Scientist: The target is a bacterial EVE domain-containing protein: MNYWLFKSEPDAWSWDQQKAKGAVGEEWDGIRNYQARNNMRKMQLGDQGFFYHSNKGLEIVGIVEVCALSHPDSTTDDERWDCVDIKAVKDMPIPVTLKQVKNTPELAEMALVKSMRLSVQPVTEKEWKLVCKMGGL

The starting binder is a nanobody, numbered sequentially along its chain: EVQLVESGGGLVQAGGSLRLSCAASGFTYRKYHDYWYRQAPGKQRVVVASINSYGRTKYSNSVKGRFTISRDNAKNTVYLQMNSLKPEDTAVYYCARDPGTRKTGIEHWGQGTQVTVSS

This is the structural model for those sequences.
């Protein structure tokens, strides 16, 4: 089981919109960064992820699950780009802010802190558990 | 102006079939995802089927194996073939279209078409 974090601007694609797709889920398309694409290529079915609102939110608001492996991104004809499918699993009972993460020494090496420009990131199991606890899970 | 217009709803007995149509017009973008949602009385609206711009389809567990989403690009029309209908399939069915999760959050909706499955 691997753990991930997916960044989304809430004005472009919000947690509420992700939840509205239900168990069918949604293609996580529009990724144009090689590191993020390579991360998606490492994902396995059932891997879990944080849904993070970037820009205006700056907080982890929900948990998603990978429900389809990396495949061509249907929003472009450019063969370099892939997407995965994710589905909403549950709300984070208490959103976990970027500020809270930065103020938590045990999370100092978390990609959310260290790799601010990377929109699809790995999360360690230790980081996963701590962030979940901070969010009331 | 963009428009989605559903048709093909009606009353059908359990075990029967219906084919819903969704005529699309006025859209300027070339890559899009199409969806069928349904909303039963007193329930929230849920996705039952989706088809991406490459023709990849997905279904909710409640309709998998019974419903088929398809698209005819020449007619700019999306279909939902509904077979082996059950009373619990009774709902207003909506088609919807968006350009993808990472481009814009704008999703366009049709007016809906009623499907009633009698026992």
């Amino acid at each position: 089981m691997n753990y991930w974090l997916f960044k989304s601007e809430p004005d472009a694609w919000s947690w509420d919109q992700q939840k509205a797709k239900g168990a069918v889920g949604e293609e996580w398309d529009g990724i144009r960064n090689y590191q993020a694409r390579n991360n998606m290529r490492k994902m396995q079915l059932g891997d879990q992820g944080f849904f993070y609102h970037s820009n205006k939110g700056l907080e982890i608001v929900g948990i998603v699950e990978v429900c389809a492996l990396s495949h061509p991104d249907s929003t472009t004809d450019d063969e370099r780009w892939d997407c995965v499918d994710i589905k909403a699993v549950k709300d984070m009972p208490i959103p976990v802010t970027l500020k809270q993460v930065k103020n938590t020494p045990e999370l100092a090496e978390m990609a959310l802190v260290k790799s601010m420009r990377l929109s699809v990131q790995p999360v360690t199991e230790k980081e996963w558990k701590l962030v979940c606890k901070m969010g009331g899970l | 102006e963009v428009q989605l217009v559903e048709s093909g709803g009606g009353l059908v007995q359990a075990g029967g079939s219906l084919r819903l149509s969704c005529a699309a017009s006025g859209f300027t973008y070339r890559k899009y995802h199409d969806y069928w949602y349904r909303q039963a009385p007193g329930k929230q609206r849920v996705v039952v089927a989706s088809i991406n711009s490459y023709g990849r389809t997905k279904y909710s567990n409640s309709v998998k194996g019974r419903f088929t989403i398809s698209r005819d690009n020449a007619k700019n029309t999306v279909y939902l073939q509904m077979n082996s209908l059950k009373p619990e399939d009774t709902a207003v069915y909506y088609c919807a279209r968006d350009p993808g999760t990472r481009k814009t959050g704008i999703e366009h909706w049709g007016q809906g078409t009623q499907v009633t499955v009698s026992s």

Colleague: Every structure and effect here comes from a computed model of the interface, not from measurement.

Scientist: In the binder's CDR3, T101 only grazes target D29. What does T to S at position 101 do to binding?

Colleague: Nothing notable; predicted binding holds steady, so the baseline keeps threonine. Serine brushes target D29 and T75, while binder K31 gains contact with target T76 and binder H33 loses its hydrogen bond to target E27. The threonine's methyl group seems to contribute little.

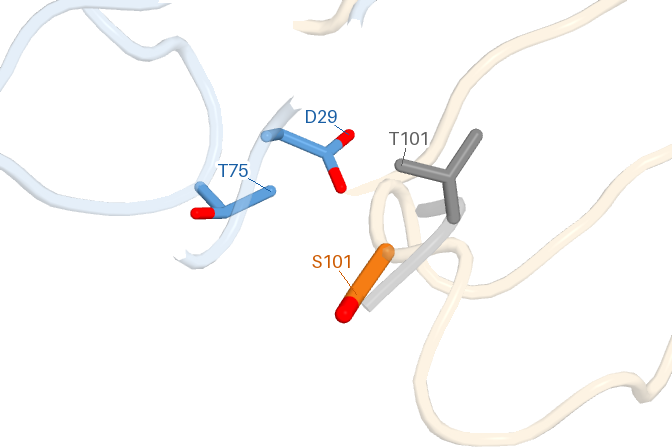
T to S at position 101 near target D29 and T75, with the old binder overlaid on the new pose, the old side chain gray, the new one orange and target residues blue. Here and below, any dashes link polar atoms that lie close in one sampled model; the discussion ignores those that don't recur across predictions.

Scientist: S53 in CDR2 hydrogen-bonds to the backbone of target S74. If a variant with S to T at position 53 were built, would it beat the baseline?

Colleague: Probably not; it is predicted to fall far short, and serine stays. No reliable bound arrangement emerges. Threonine retains the hydroxyl, so its extra methyl may be too bulky this close to the target loop.

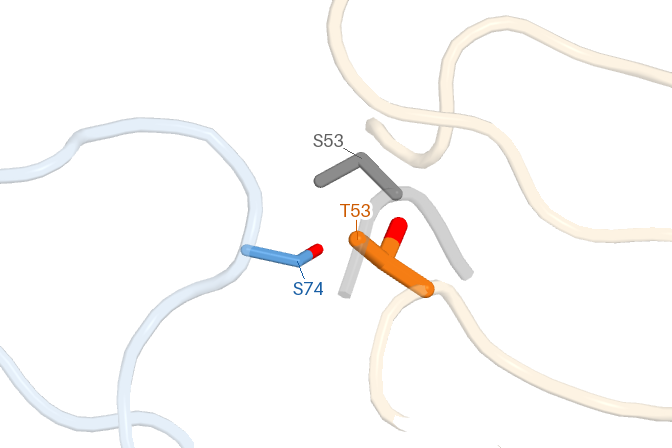
S to T at position 53, with target S74.

Scientist: Y54 in CDR2 lies against target P72, D73 and S74 and hydrogen-bonds to the backbone of D73 and T76. Could Y to R at position 54 boost binding?

Colleague: No, predicted binding stays level, and the baseline is unchanged. Arginine keeps those hydrogen bonds but rests only against target S74, and binder H33 loses its bond to target E27. Its long, hydrogen-donating side chain seems an adequate substitute for tyrosine here.

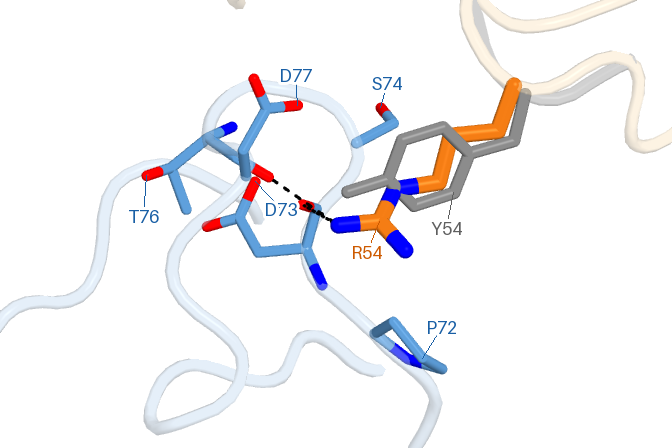
Y to R at position 54, with target P72, D73, S74, T76 and D77.

Scientist: N52 in CDR2 hydrogen-bonds to target E27 and nestles against E27 and S74. Gain, loss or no change from N to G at position 52?

Colleague: A large predicted loss, so asparagine stays. The binder can no longer be placed with confidence. Glycine has no side chain to make those contacts, and it may also loosen the loop.

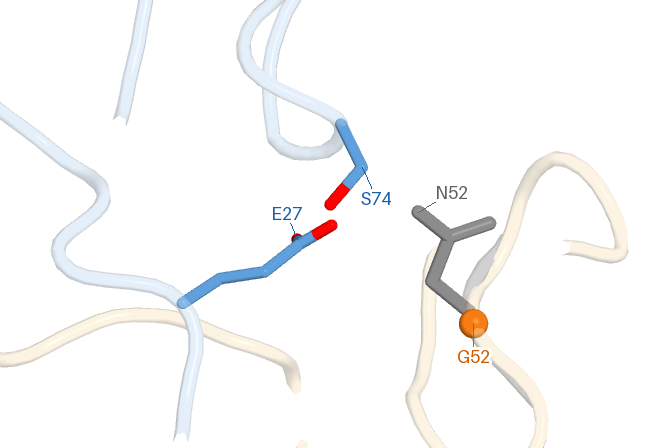
N to G at position 52, with target E27 and S74.

Scientist: H33 in CDR1 sits against target E27 and hydrogen-bonds to E27 and S74. Would you class H to K at position 33 as affinity-enhancing, affinity-reducing or neutral?

Colleague: Affinity-enhancing in the prediction, and this variant becomes the baseline. Lysine still lies against target E27 and forms salt bridges with E26, E27 and D29, while binder K31 adds contact with target T76. Histidine is mostly uncharged at neutral pH, so a flexible, fully positive side chain probably suits this acidic loop better.

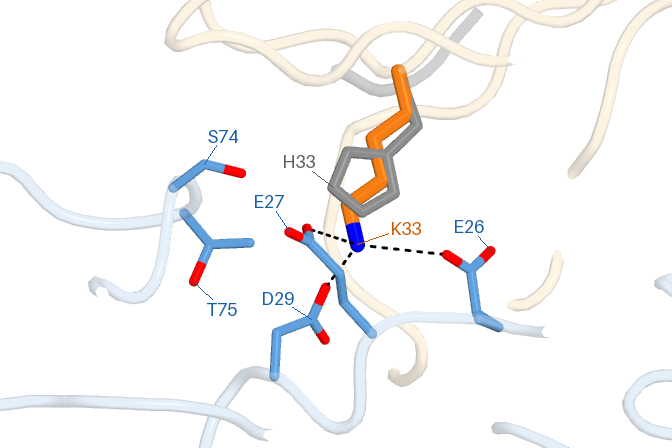
H to K at position 33, with target E26, E27, D29, S74 and T75.

Scientist: In this baseline, binder T101 rests against target T75. Does the variant with T to N at position 101 outperform it?

Colleague: No, they are predicted to perform alike, and threonine remains. Asparagine only skims target D29 and T75, which suggests that close contact with T75 is dispensable at this position.

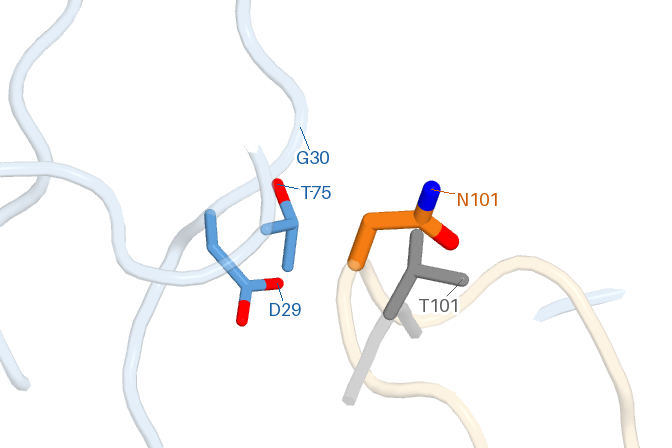
T to N at position 101, with target D29, G30 and T75.

Scientist: And what does T to S at position 101 do now, with K33 in the binder and the threonine against target T75?

Colleague: Modelled binding again holds steady, so the baseline stands. Serine makes only glancing contact with target D29 and T75. These small polar residues appear interchangeable here.

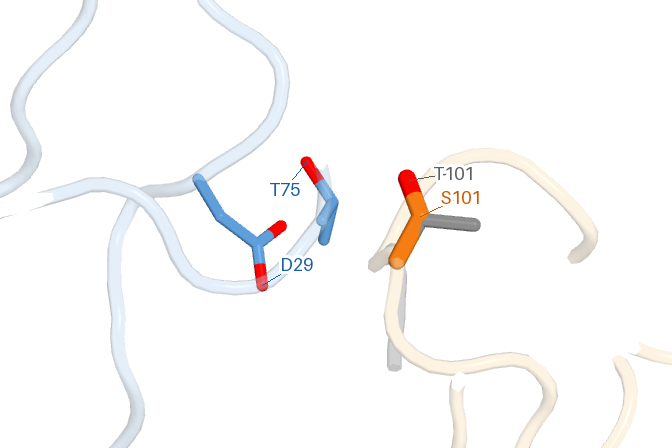
T to S at position 101, with target D29 and T75.

Scientist: R56 in CDR2 forms salt bridges with target E27 and D85 and leans on H71. Would a variant with R to L at position 56 beat the baseline?

Colleague: Probably not; it is expected to bind far worse, so arginine is kept. Leucine finds no consistent contact with the target. It is shorter and uncharged, and presumably can neither reach nor pair with those carboxylates.

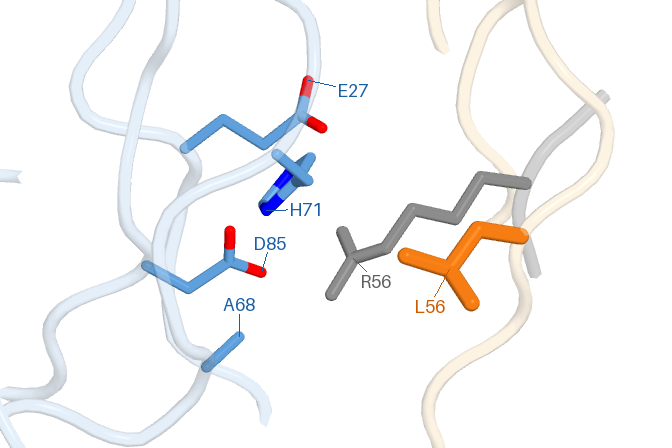
R to L at position 56, with target E27, A68, H71 and D85.

Scientist: T104 in CDR3 just brushes target A12. Could T to A at position 104 tighten the binder's hold?

Colleague: No, computed binding stays level, and the change is not carried forward. Alanine brushes target A12 too, although the backbone hydrogen bond between binder G105 and A12 disappears. Neither that bond nor the threonine's hydroxyl seems to matter much.

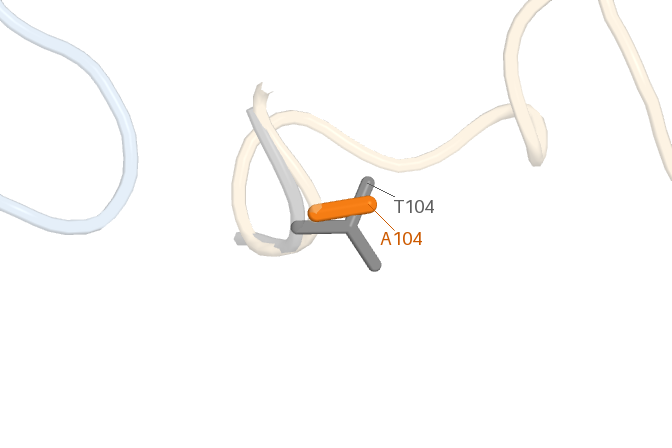
T to A at position 104, with no target residue near enough to draw.

Scientist: Binder K33 pairs with target E26, E27 and D29. Gain, loss or no change from K to I at position 33?

Colleague: A large loss in predicted binding, so lysine stays. Isoleucine scarcely reaches those acids or target S74. Contacts also vanish between binder K58 and target D85, binder R102 and target W13, and binder G105 and target A12. Binder T101 gains hydrogen bonds to target D29, but these apparently cannot make up for the missing salt bridges.

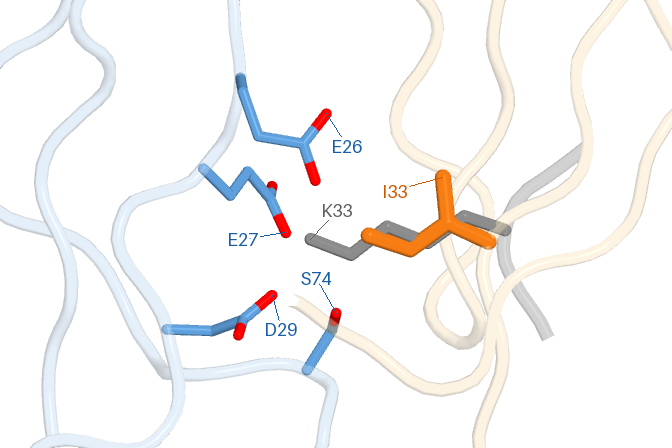
K to I at position 33, with target E26, E27, D29 and S74.

Scientist: How would you classify K to N at position 33, which puts a polar amide in place of that same salt-bridging lysine?

Colleague: As strongly affinity-reducing in the prediction, so lysine stays again. The modelled complex is too uncertain to read contacts from. Together with the isoleucine and histidine results, this suggests that the position needs positive charge and reach, and that polarity alone is insufficient.

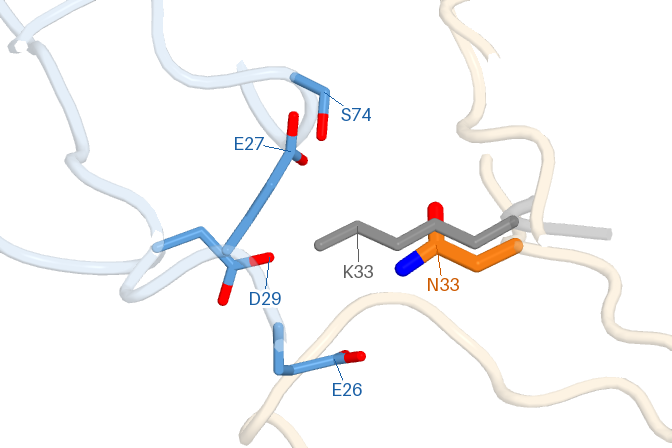
K to N at position 33, with target E26, E27, D29 and S74.

Scientist: Back at binder T104, with its faint contact to target A12, does T to V at position 104 outperform the baseline?

Colleague: No, they are expected to bind alike, and threonine is retained. Valine has no lasting contact with the target, and binder G105 again loses its backbone bond to target A12. As with alanine, the position looks peripheral.

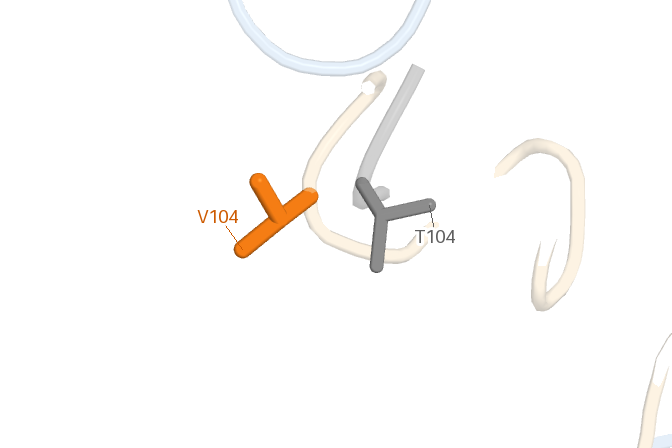
T to V at position 104, with no target residue near enough to draw.

Scientist: Binder Y54 still lies along target P72, D73 and S74, bonding to the backbone of D73 and T76. What does Y to R at position 54 do in the baseline carrying K33?

Colleague: It strengthens predicted binding, and R54 joins the baseline. Arginine rests against target P72 and S74 and keeps the backbone bond to T76, but not to D73. Those contacts don't explain the gain, though added positive charge near an acidic surface may help. The same change is neutral alongside binder H33, so its value seems to depend on the rest of the binder.

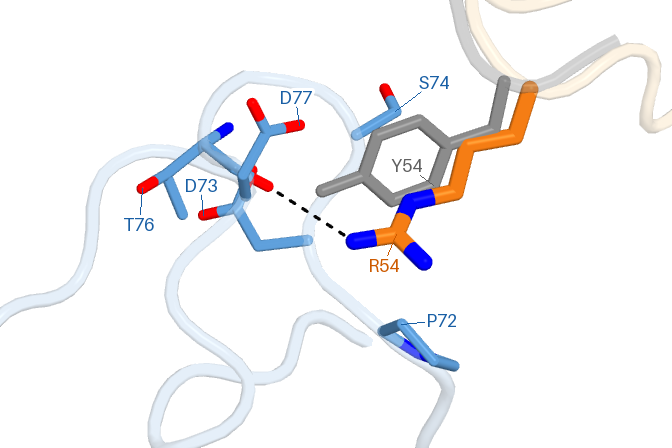
Y to R at position 54, with target P72, D73, S74, T76 and D77.

Scientist: D98 in CDR3 sits close to target E26, which is also negative. If a variant with D to R at position 98 were built, would it beat the baseline?

Colleague: Most likely, yes; it is predicted to bind better and becomes the baseline. Arginine forms salt bridges with target E26 and D29, probably turning repulsion into attraction. Binder S53 gains a hydrogen bond to target S74, and binder T101 now meets target G30. There are apparent costs: binder K33 gives up its bridge to target D29, binder K58 no longer presses against target V24 and D85, and the binder's negative E107 ends up near target E26.

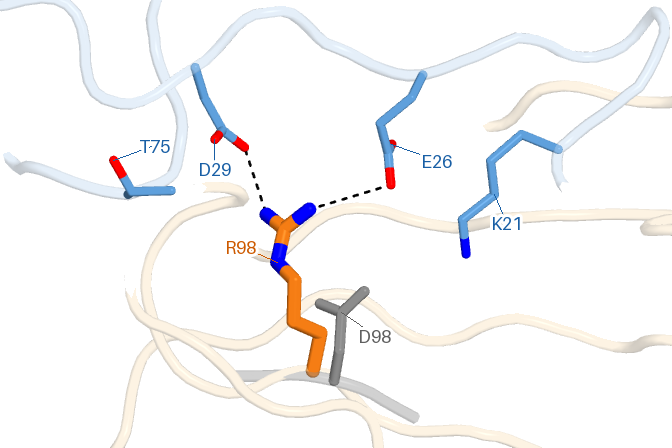
D to R at position 98, with target K21, E26, D29 and T75.

Scientist: K103 in CDR3 lies against target G30 and hydrogen-bonds to its backbone. Could K to I at position 103 boost binding?

Colleague: No, it is expected to stay level, so lysine remains. Isoleucine still touches target G30, without the hydrogen bond, and binder R54 loses contact with target P72. A positive charge seems optional at this spot.

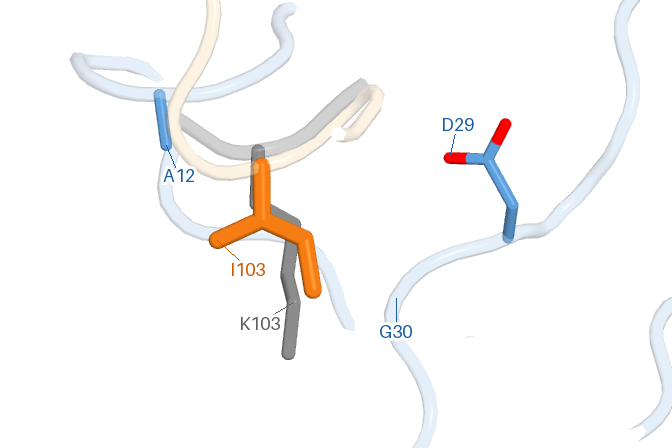
K to I at position 103, with target A12, D29 and G30.

Scientist: K31 in CDR1 runs along target T75 and T76 and forms a salt bridge with D77. Gain, loss or no change from K to F at position 31?

Colleague: No change in predicted binding, and the baseline stands. Phenylalanine lies against target T75, T76 and D77, while binder S53 loses a hydrogen bond to target S74. Binder R30 takes over the salt bridge to target D77, which may be why the lysine can be spared.

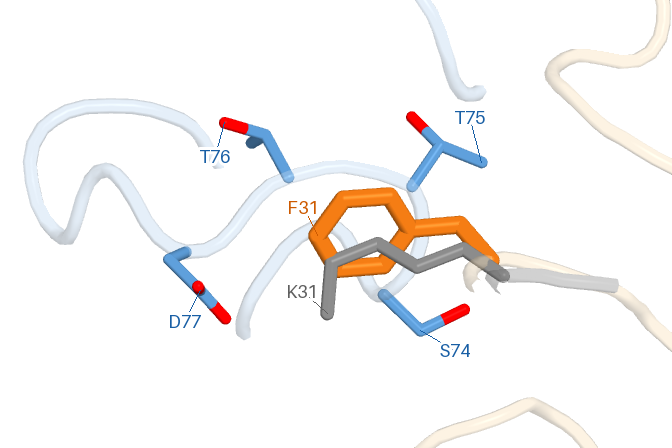
K to F at position 31, with target S74, T75, T76 and D77.

Scientist: Y35 in CDR1 sits against target K21 and E26 and hydrogen-bonds to E26. Is Y to P at position 35 affinity-enhancing, affinity-reducing or neutral?

Colleague: Sharply affinity-reducing, by the prediction, so tyrosine stays. Proline only grazes K21 on the target's helix and loses E26. Other contacts shift, including a restored bridge from binder K33 to target D29, without rescuing it. Losing the ring and hydroxyl is the likely cause, and proline may also distort the binder's backbone.

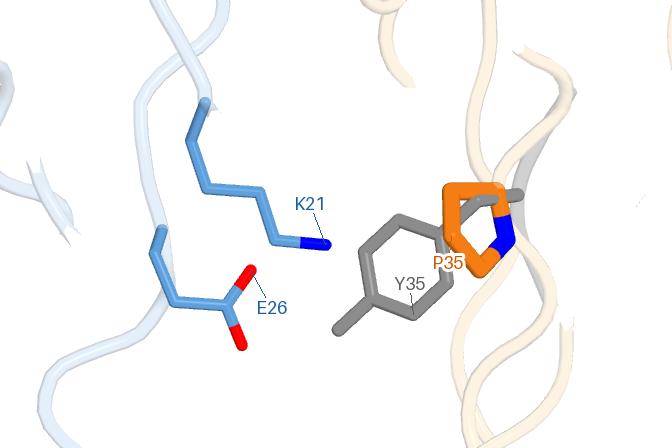
Y to P at position 35, with target K21 and E26.

Scientist: Which variant is best overall?

Colleague: The one combining H to K at position 33, Y to R at position 54 and D to R at position 98. It is predicted to bind far better than the start, with a confidently modelled interface.

Its sequence is: EVQLVESGGGLVQAGGSLRLSCAASGFTYRKYKDYWYRQAPGKQRVVVASINSRGRTKYSNSVKGRFTISRDNAKNTVYLQMNSLKPEDTAVYYCARRPGTRKTGIEHWGQGTQVTVSS

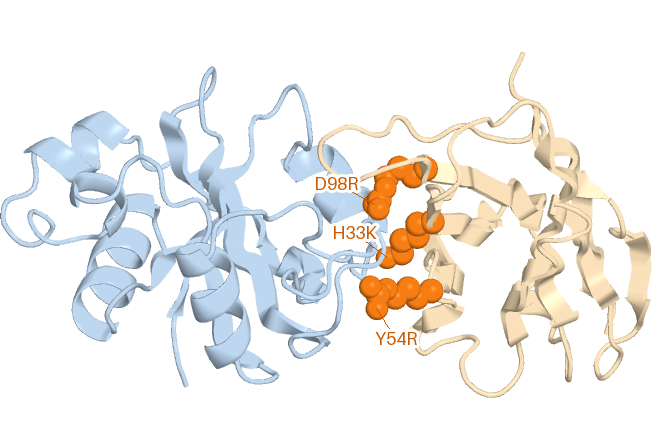
The whole final complex, with the target pale blue, the binder pale orange and the side chains that differ from the start as orange spheres.

Scientist: What does this target want from a binder?

Colleague: The predictions favor long, positive side chains facing its acidic residues. In the best variant, binder K33 pairs with target E26 and E27, binder R98 with target E26 and D29, and binder R56 and K58 with target D85. Around the target's S74 loop, they favor the binder's small, hydrogen-bonding N52 and S53, plus R54 once K33 is present. Binder Y35 supplies a ring against target K21 and a hydroxyl for E26. Binder Y37, V47 and E107 also meet target K21, and binder R102 lies against target W13 and W28, but these, like binder K58, are never varied.

Binder positions 31, 101, 103 and 104 tolerate the changes tried without predicted gain. The predictions argue against an uncharged residue at 33, leucine at 56, an acid at 98, glycine at 52, even an extra methyl at 53, and proline at 35.